The target was a bacterial protein containing a NifU N-terminal domain, from the NIF system for iron-sulfur cluster assembly. Its binding site spanned a stretch of beta strands and the neighbouring helices and loops, presenting a mixture of hydrophobic side chains, charged groups and accessible backbone.

Target sequence: MIIDHLEDNQVFESTKLVDHFLNPRNVGIIEGTSYQAIVGDPKCGDYIELYIKIDDEKLTDIKYLVYGCMGAIATSSALTEIAKNKTITEALKITDNDVISFLGGIPEHKKHCSLLGVLALQLALKKYIEVKSNEEGV

The binder was an antibody Fv, made of the variable domains of a heavy chain (HC) and a light chain (LC).

Starting sequences: VH: QITLKESGPTLVKPTQTLTLTCTVSGFSLRTELVHWIRQPPGKALEWLGVIFANGKTHYNAAFMSRLTITKDNSKNQVVLTMNNMDPVDTATYYCARPTNKSKDFAYWGQGTLVTVSS VL: DIQMTQSPSSLSASVGDRVTITCKASQDIDDELAWYQQKPGKAPKLLIYDADFLHTGVPDRFSGSGYGTDFTFTISSLQPEDIATYFCQQYRYGDLTFGQGTKLEIK

Modelled complex:
Amino acid sequence: MIIDHLEDNQVFESTKLVDHFLNPRNVGIIEGTSYQAIVGDPKCGDYIELYIKIDDEKLTDIKYLVYGCMGAIATSSALTEIAKNKTITEALKITDNDVISFLGGIPEHKKHCSLLGVLALQLALKKYIEVKSNEEGV
Amino acid sequence: QITLKESGPTLVKPTQTLTLTCTVSGFSLRTELVHWIRQPPGKALEWLGVIFANGKTHYNAAFMSRLTITKDNSKNQVVLTMNNMDPVDTATYYCARPTNKSKDFAYWGQGTLVTVSS
Amino acid sequence: DIQMTQSPSSLSASVGDRVTITCKASQDIDDELAWYQQKPGKAPKLLIYDADFLHTGVPDRFSGSGYGTDFTFTISSLQPEDIATYFCQQYRYGDLTFGQGTKLEIK
Repeated sequence: MIIDHLEDNQVFESTKLVDHFLNPRNVGIIEGTSYQAIVGDPKCGDYIELYIKIDDEKLTDIKYLVYGCMGAIATSSALTEIAKNKTITEALKITDNDVISFLGGIPEHKKHCSLLGVLALQLALKKYIEVKSNEEGV
Repeated sequence: QITLKESGPTLVKPTQTLTLTCTVSGFSLRTELVHWIRQPPGKALEWLGVIFANGKTHYNAAFMSRLTITKDNSKNQVVLTMNNMDPVDTATYYCARPTNKSKDFAYWGQGTLVTVSS
Repeated sequence: DIQMTQSPSSLSASVGDRVTITCKASQDIDDELAWYQQKPGKAPKLLIYDADFLHTGVPDRFSGSGYGTDFTFTISSLQPEDIATYFCQQYRYGDLTFGQGTKLEIK
């Protein structure tokens, strides 16, 4: 594995970023009862499909399929590690900066593709909240 | 061990439809995506399209009017169908898989040469 | 479509030489570029991804650099087994495109 160069640019790649890119965690789908969100479009370059399973107001499982750059892959992997076993309230508070910090930083030019995972999680959680609101409204 | 292997006819006539099958092993089509790429003799590689784990497809705009990619997860097969073949479509056809959902291709089939001639 | 232009189209060098191949993208692709080696009758082999990361098992005499539109592939000390055609590929945009290739021969 080649470690990044030292030039007049301030570019670095953390060991954790590279690890989550090469060995992504929680890849897959959740069959059966789950909530999902799709963000992006392959035609536009980046795409994520995120699945969550919720038991007793906690994310007991989280899976994804991603098609994108190193940043999209690594941040999706990191996000699922951060979010696993969190309550709905805690998961809703996860930010892009939380994911970036978990990875030890992301090169500035890779940040454009790092928003897919957090957005997808928020959309999946909102679907859960809407379903529960409708059930209570009956 | 991850493997991909292309199979199908090696000779088709102009206007006929080409059908190629990519048989995969060592990974699941339920979670991984597969691309089709071709190489005309002595020329650059041309990306044809991709089928995602959920069955959604994305095709190269140059080929999308006559290109269909389908799959059967239980048979570990991805199928390329290309209508209205022309002699310029003579190429080696590959199926390929990226390393980690990325778009760089670490795993390739051996390729199959398809000749389009009358 | 993003056009990938390689130079030179062919190259002849001696064992031990430093070999440099360039690839130019028609628009900014950040560092989302891969380099492949292809030997006659074989499928391409991935060498480098994200412009400068060595794929697992690839010898460290191979390296890459670049960002934006201008990319360089280097073999620090050419070996006899490096006779091949080398391609770049962009994957920043969804319609993936390849360079036309550089044919490398040993003098």

Numbering runs sequentially along each chain. Binder residues carry an HC or LC label, and unlabelled residues belong to the target. Each round mutated the incumbent, meaning the best design so far, and was judged against it. All structures and outcomes here were predicted computationally, and none was tested in the laboratory.

## Round 1: LC R92S

The mutation LC R92S, in CDR-L3, was expected to reduce affinity and was dropped. The arginine had only grazed G45 and H112, yet with serine the antibody could not be placed reliably on the target. Such faint contacts did not explain the loss, although the arginine may have helped to shape its own loop.

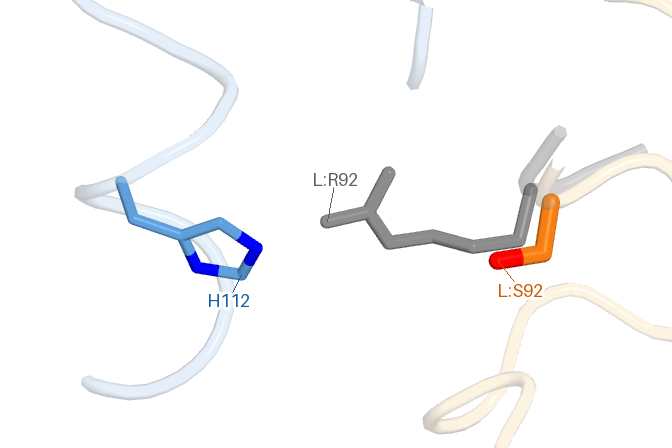
LC R92S near target H112, with the old side chain in gray, the new one in orange and the target's residues in blue. Here and below, any dashes link polar atoms that lie close in one sampled model; the discussion ignores those that don't recur across predictions.

## Round 2: HC T99I and LC D50E

Together, HC T99I and LC D50E were expected to enhance affinity, and both entered the incumbent. In CDR-H3, threonine had made no lasting contact, whereas isoleucine rested against F21, a natural partner for a hydrocarbon side chain. In CDR-L2, aspartate had scarcely reached M70 and K110. Glutamate, one methylene longer, lay against M70 and formed a salt bridge with K110. Either change could plausibly have contributed, and this round alone could not separate them.

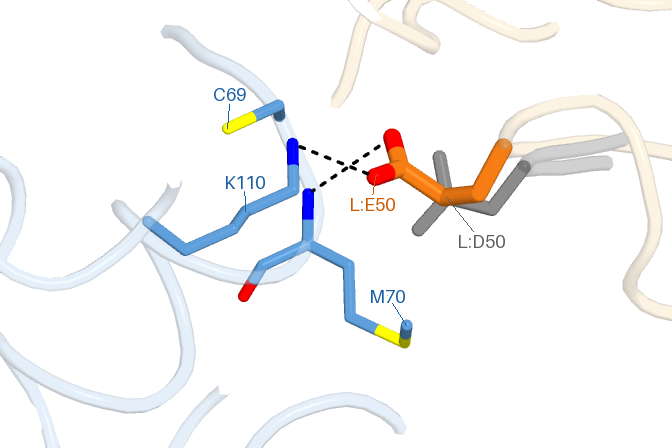
LC D50E with target C69, M70 and K110.

## Round 3: HC N100D

HC N100D was expected to hurt, so the asparagine stayed. This CDR-H3 residue had hydrogen-bonded to the backbone of F21 and L22 while touching P24. Aspartate kept the P24 contact but lost both bonds. The two side chains are almost the same shape, but only asparagine normally donates hydrogen bonds, which suggested that this stretch of target backbone needed a donor.

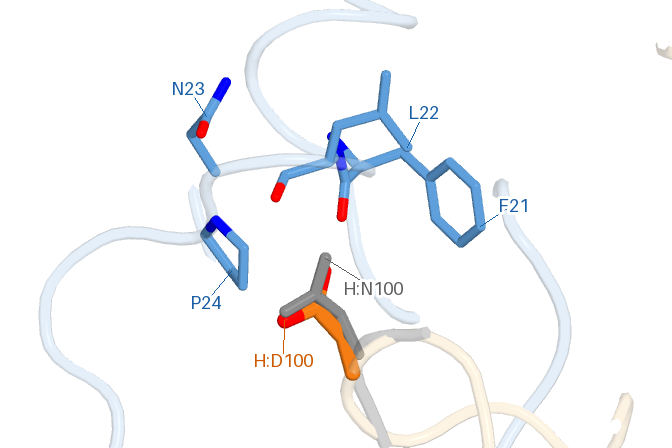
HC N100D beside target F21, L22, N23 and P24.

## Round 4: HC N54K

Reduced affinity was expected from HC N54K, in CDR-H2, and the incumbent stood. Asparagine had hydrogen-bonded to E49 and touched L65. Lysine made a salt bridge with E49 and a hydrogen bond to Y51, which looked attractive locally. Across the interface, however, LC D31 lost its hydrogen bond to H109, and the K110 salt bridge made by LC E50 passed to LC D52. Accommodating the longer side chain may have shifted the whole antibody.

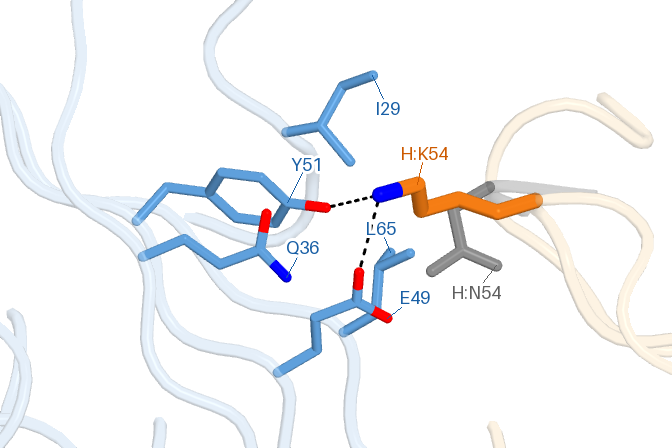
HC N54K among target residues including E49, Y51 and L65.

## Round 5: HC N100W

Introducing tryptophan through HC N100W was expected to reduce affinity, and the mutation was discarded. The ring lay against P24 and V27, but the asparagine's bonds to the F21 and L22 backbone disappeared, and HC K101 lost its own contact with V27. Read alongside round 3, this implied that the well-placed amide mattered more here than added hydrophobic surface.

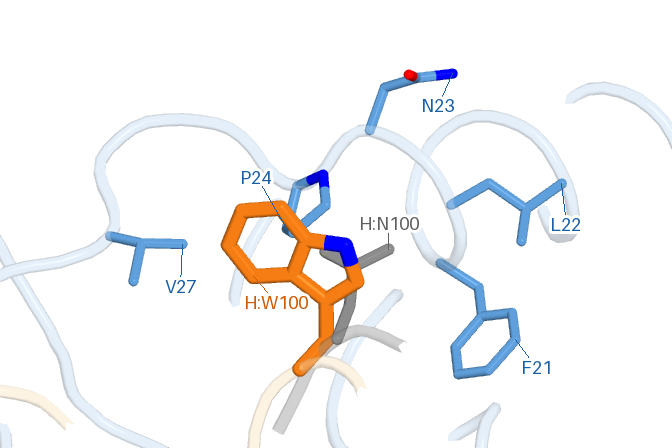
HC N100W with target F21, L22, P24 and V27.

## Round 6: HC L33I

HC L33I left predicted affinity about the same and was not adopted. Leucine and isoleucine both sat against Y67 from this CDR-H1 position. They are equal in size and similarly hydrophobic, and moving the branch point apparently mattered little to the tyrosine ring.

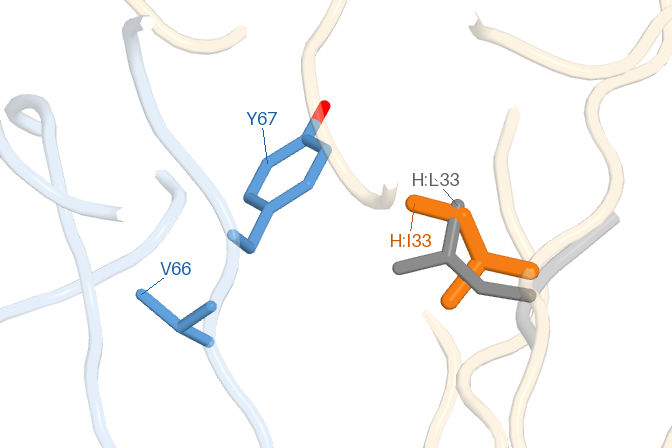
HC L33I next to target V66 and Y67.

## Round 7: HC H35L

The CDR-H1 mutation HC H35L was expected neither to help nor to hurt, so histidine remained. It had touched Y67, whereas leucine found no steady partner. Elsewhere, hydrogen bonds to G45 and H109 were lost, while the light chain gained contacts with H112 and K110. These shifts may have cancelled out, or the histidine contact may have been worth little.

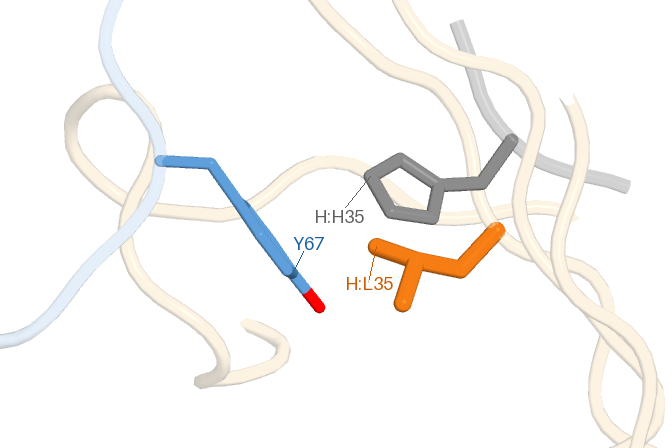
HC H35L and target Y67.

## Round 8: LC E32W and LC R92Y

Combining LC E32W with LC R92Y was expected to hurt severely, and neither was kept. The CDR-L1 glutamate had touched C69 and formed a salt bridge with K110, despite lying near the similarly charged D46. The arginine had only brushed C44 and G45. With both replaced by aromatics, no dependable binding arrangement emerged. Crowding or the missing salt bridge could have been responsible, but so could losing the arginine, as round 1 had suggested.

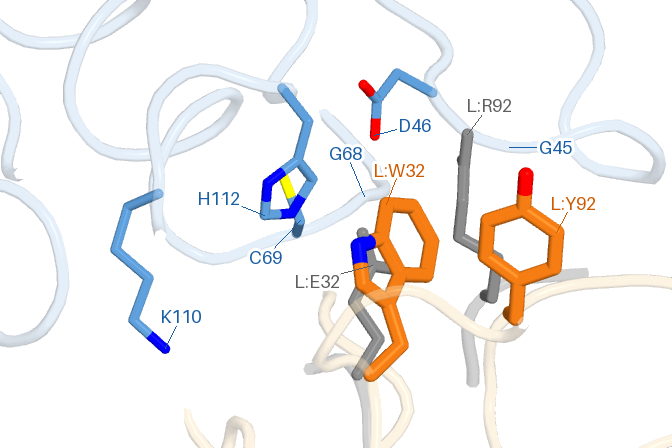
LC E32W and LC R92Y with target residues including G45, D46, C69 and K110.

## Round 9: HC K101N

HC K101N was expected to enhance affinity greatly and gave a new incumbent. The CDR-H3 lysine had stretched over V27 and V66 while its backbone hydrogen-bonded to that of G68. Asparagine preserved the backbone bond and gave up both valine contacts. The light chain also lost interactions with E13, H109 and K110, so the contacts alone did not account for the gain. One possibility was that holding a long, charged side chain against hydrophobic valines had cost more than it returned.

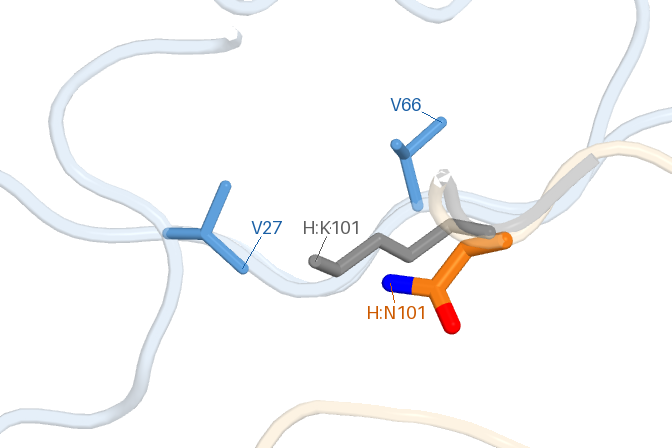
HC K101N near target V27 and V66.

## Round 10: HC K56V and LC D31E

The pair HC K56V and LC D31E was expected to reduce affinity and was set aside. In CDR-H2, lysine had just reached I38 and Y47, and valine made no stable contact. In CDR-L1, glutamate retained the aspartate's salt bridge with K110 and also leaned on that residue. Several other contacts rearranged, including loss of the bond from HC K103 to the G45 backbone. The decline could not be assigned to either mutation.

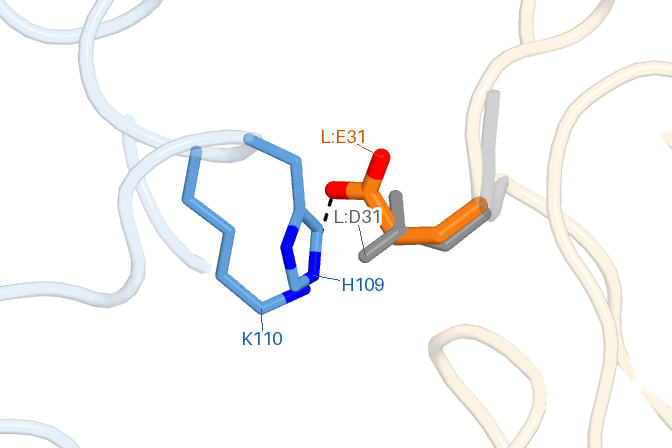
LC D31E beside target H109 and K110.

## Round 11: HC K103R

Exchanging one positive residue for another, HC K103R was expected to hurt, and lysine was retained. Both side chains hydrogen-bonded to the G45 backbone and formed a salt bridge with D46. Arginine added a hydrogen bond to Y67 but no longer touched G68, and LC Y91 came away from C69. Its broad guanidinium group may have fitted this space less well than the slimmer tip of lysine.

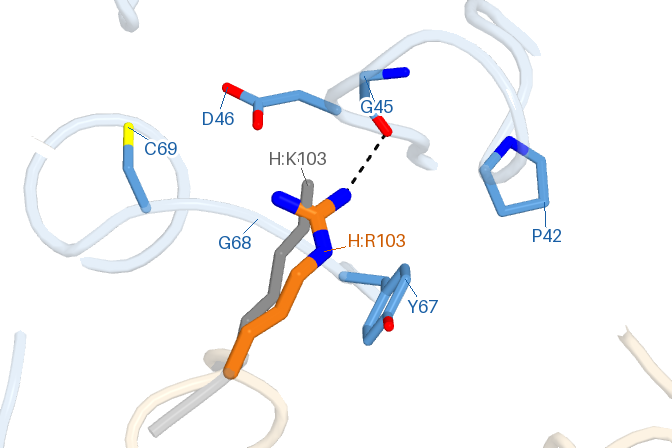
HC K103R with target G45, D46, Y67, G68 and C69.

## Round 12: HC N101I and LC D30H

With HC N101I and LC D30H, affinity was expected to fall, leaving the incumbent unchanged. Isoleucine reached V27, V66 and I73, but the backbone hydrogen bond to G68 was lost, as were contacts made by HC S102 and HC K103. In CDR-L1, histidine kept the aspartate's contact with H112 and added a hydrogen bond to it. The branched isoleucine might have disturbed CDR-H3, although the pairing left the cause uncertain.

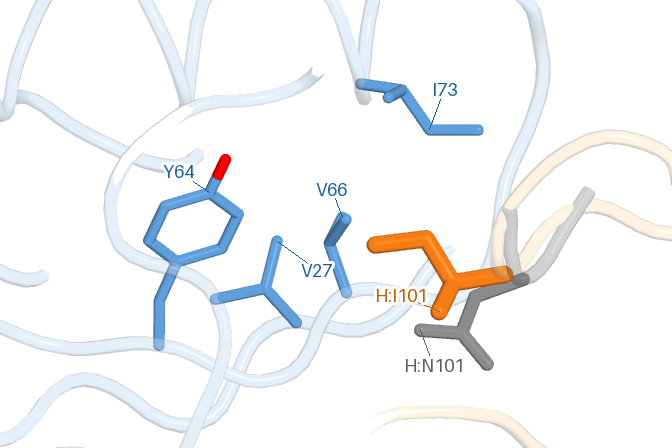
HC N101I with target V27, Y64, V66 and I73.

## Round 13: HC A53W and HC D104I

HC A53W and HC D104I were jointly expected to help, and both were carried forward. The CDR-H2 alanine had touched only L65. Tryptophan spread across Y47, E49, L65, V66 and Y67 and hydrogen-bonded to E49. An indole suits such a surface because it offers a broad ring together with an NH donor.

In CDR-H3, aspartate had made no steady contact, and isoleucine only skimmed F21. The light chain also recovered a hydrogen bond to H109 and a salt bridge with K110, while HC H35 left Y67 and HC K103 lost its bond to G45. The tryptophan made the more visible change, but neither mutation was tested alone.

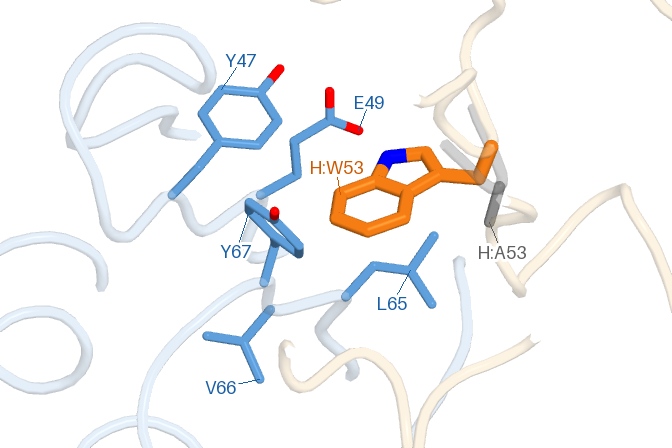
HC A53W with target Y47, E49, L65, V66 and Y67.

## Round 14: LC E50D

The reversion LC E50D was expected to have little effect on affinity, and the incumbent kept glutamate. In this setting, both acids touched M70 and formed a salt bridge with K110, so the extra length seemed unnecessary. This hinted that HC T99I had mattered more in round 2, though the surrounding design had changed since then.

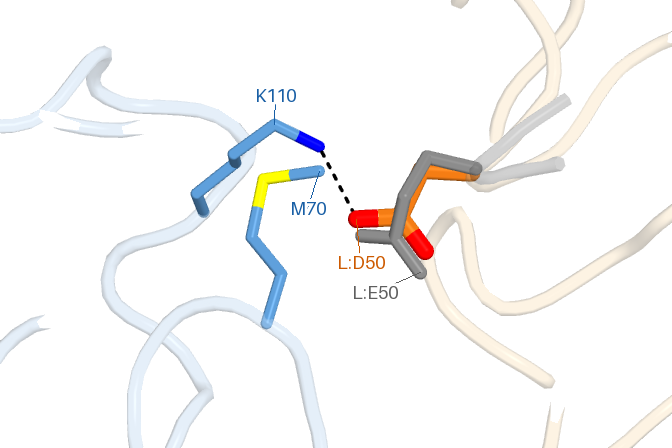
LC E50D near target M70 and K110.

## Round 15: HC F52E and LC D31Y

Making HC F52E and LC D31Y together was expected to reduce affinity, so both were rejected. The CDR-H2 phenylalanine had nestled against P42 and Y67, whereas glutamate made only glancing contact with Y47 and Y67. On the light chain, tyrosine lay against H109 and K110 but lacked the aspartate's hydrogen bond and salt bridge. One mutation put charge among ring-shaped side chains and the other removed it from beside a lysine, and either could have been costly.

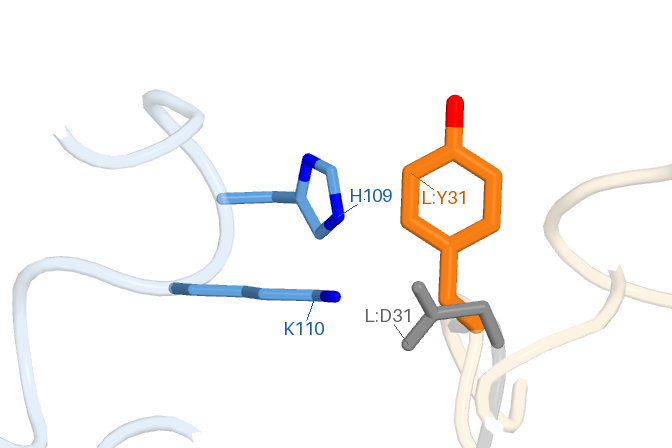
LC D31Y with target H109 and K110.

## Round 16: HC L33V

HC L33V was expected to enhance affinity and joined the incumbent. Valine touched Y67 just as leucine had, and HC H35 regained its contact with the same tyrosine. Isoleucine, which branches at the same carbon as valine, had been neutral in an earlier background. Smaller size was therefore the likelier explanation, perhaps because it let neighbouring residues settle around Y67.

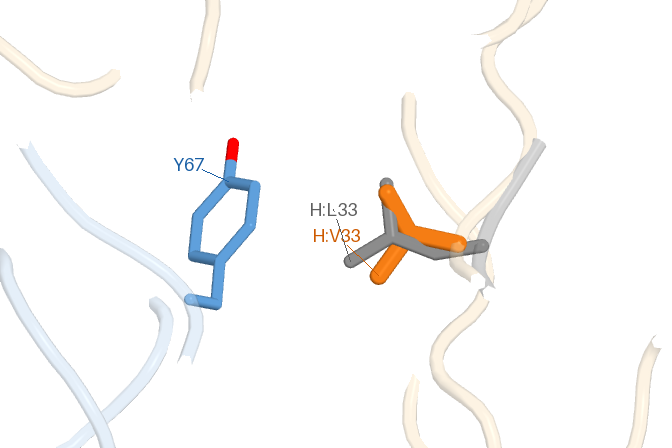
HC L33V beside target Y67.

## Round 17: HC N101F and LC E50D

The combination of HC N101F and LC E50D was expected to hurt and was not retained. Phenylalanine kept the backbone bond to G68 and added contacts with P24, V27, V66 and I73, while HC N100 exchanged its contact with P24 for one with L22. The light-chain aspartate held the K110 salt bridge but lost M70. Since LC E50D alone had been neutral in round 14, the phenylalanine was the more probable cause, despite its extra contacts.

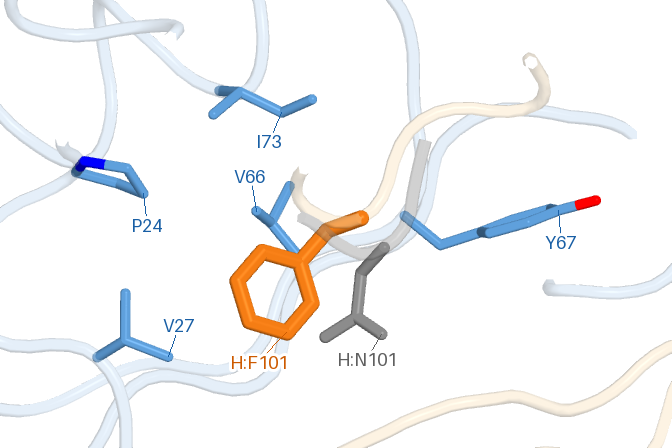
HC N101F among target P24, V27, V66, Y67 and I73.

## The best design and what the target favored

The best design was the incumbent from round 16, with a predicted affinity far better than that of the start. It carried HC L33V, HC A53W, HC T99I, HC K101N, HC D104I and LC D50E, and its interface was modelled with confidence.

Final sequences: VH: QITLKESGPTLVKPTQTLTLTCTVSGFSLRTEVVHWIRQPPGKALEWLGVIFWNGKTHYNAAFMSRLTITKDNSKNQVVLTMNNMDPVDTATYYCARPINNSKIFAYWGQGTLVTVSS VL: DIQMTQSPSSLSASVGDRVTITCKASQDIDDELAWYQQKPGKAPKLLIYEADFLHTGVPDRFSGSGYGTDFTFTISSLQPEDIATYFCQQYRYGDLTFGQGTKLEIK

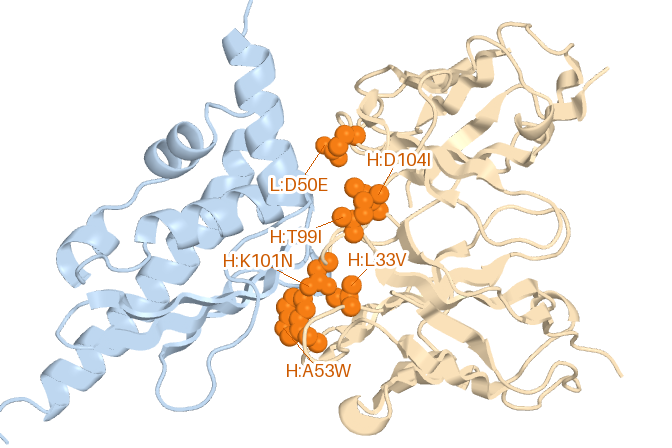
The whole final complex, with the target in pale blue, the binder in pale orange and the side chains that differ from the start as orange spheres.

On the target's strands, the predictions favored hydrophobic cover around Y47, L65 and Y67, supplied by aromatic HC F52 and HC W53 with the small HC V33 alongside. Nearby, they preferred asparagine to lysine at HC 54, facing E49, and lysine to arginine at HC 103. Around F21, the favored design placed hydrophobic HC I99 against the ring and used the amide of HC N100 to bond with the backbone. HC 101 did best as a compact, neutral asparagine with its backbone bonded to G68. At H109 and K110, the predictions favored designs with an acidic light-chain surface, including LC D31 and either acid at LC 50.

They argued against replacing HC N100 or LC R92, and against combinations that traded the CDR-L1 acids for aromatics or put charge at HC 52. They also gave no support for filling the patch at V27 and V66 from HC 101, since every design that reached it with lysine, isoleucine or phenylalanine fared worse than its counterpart with asparagine.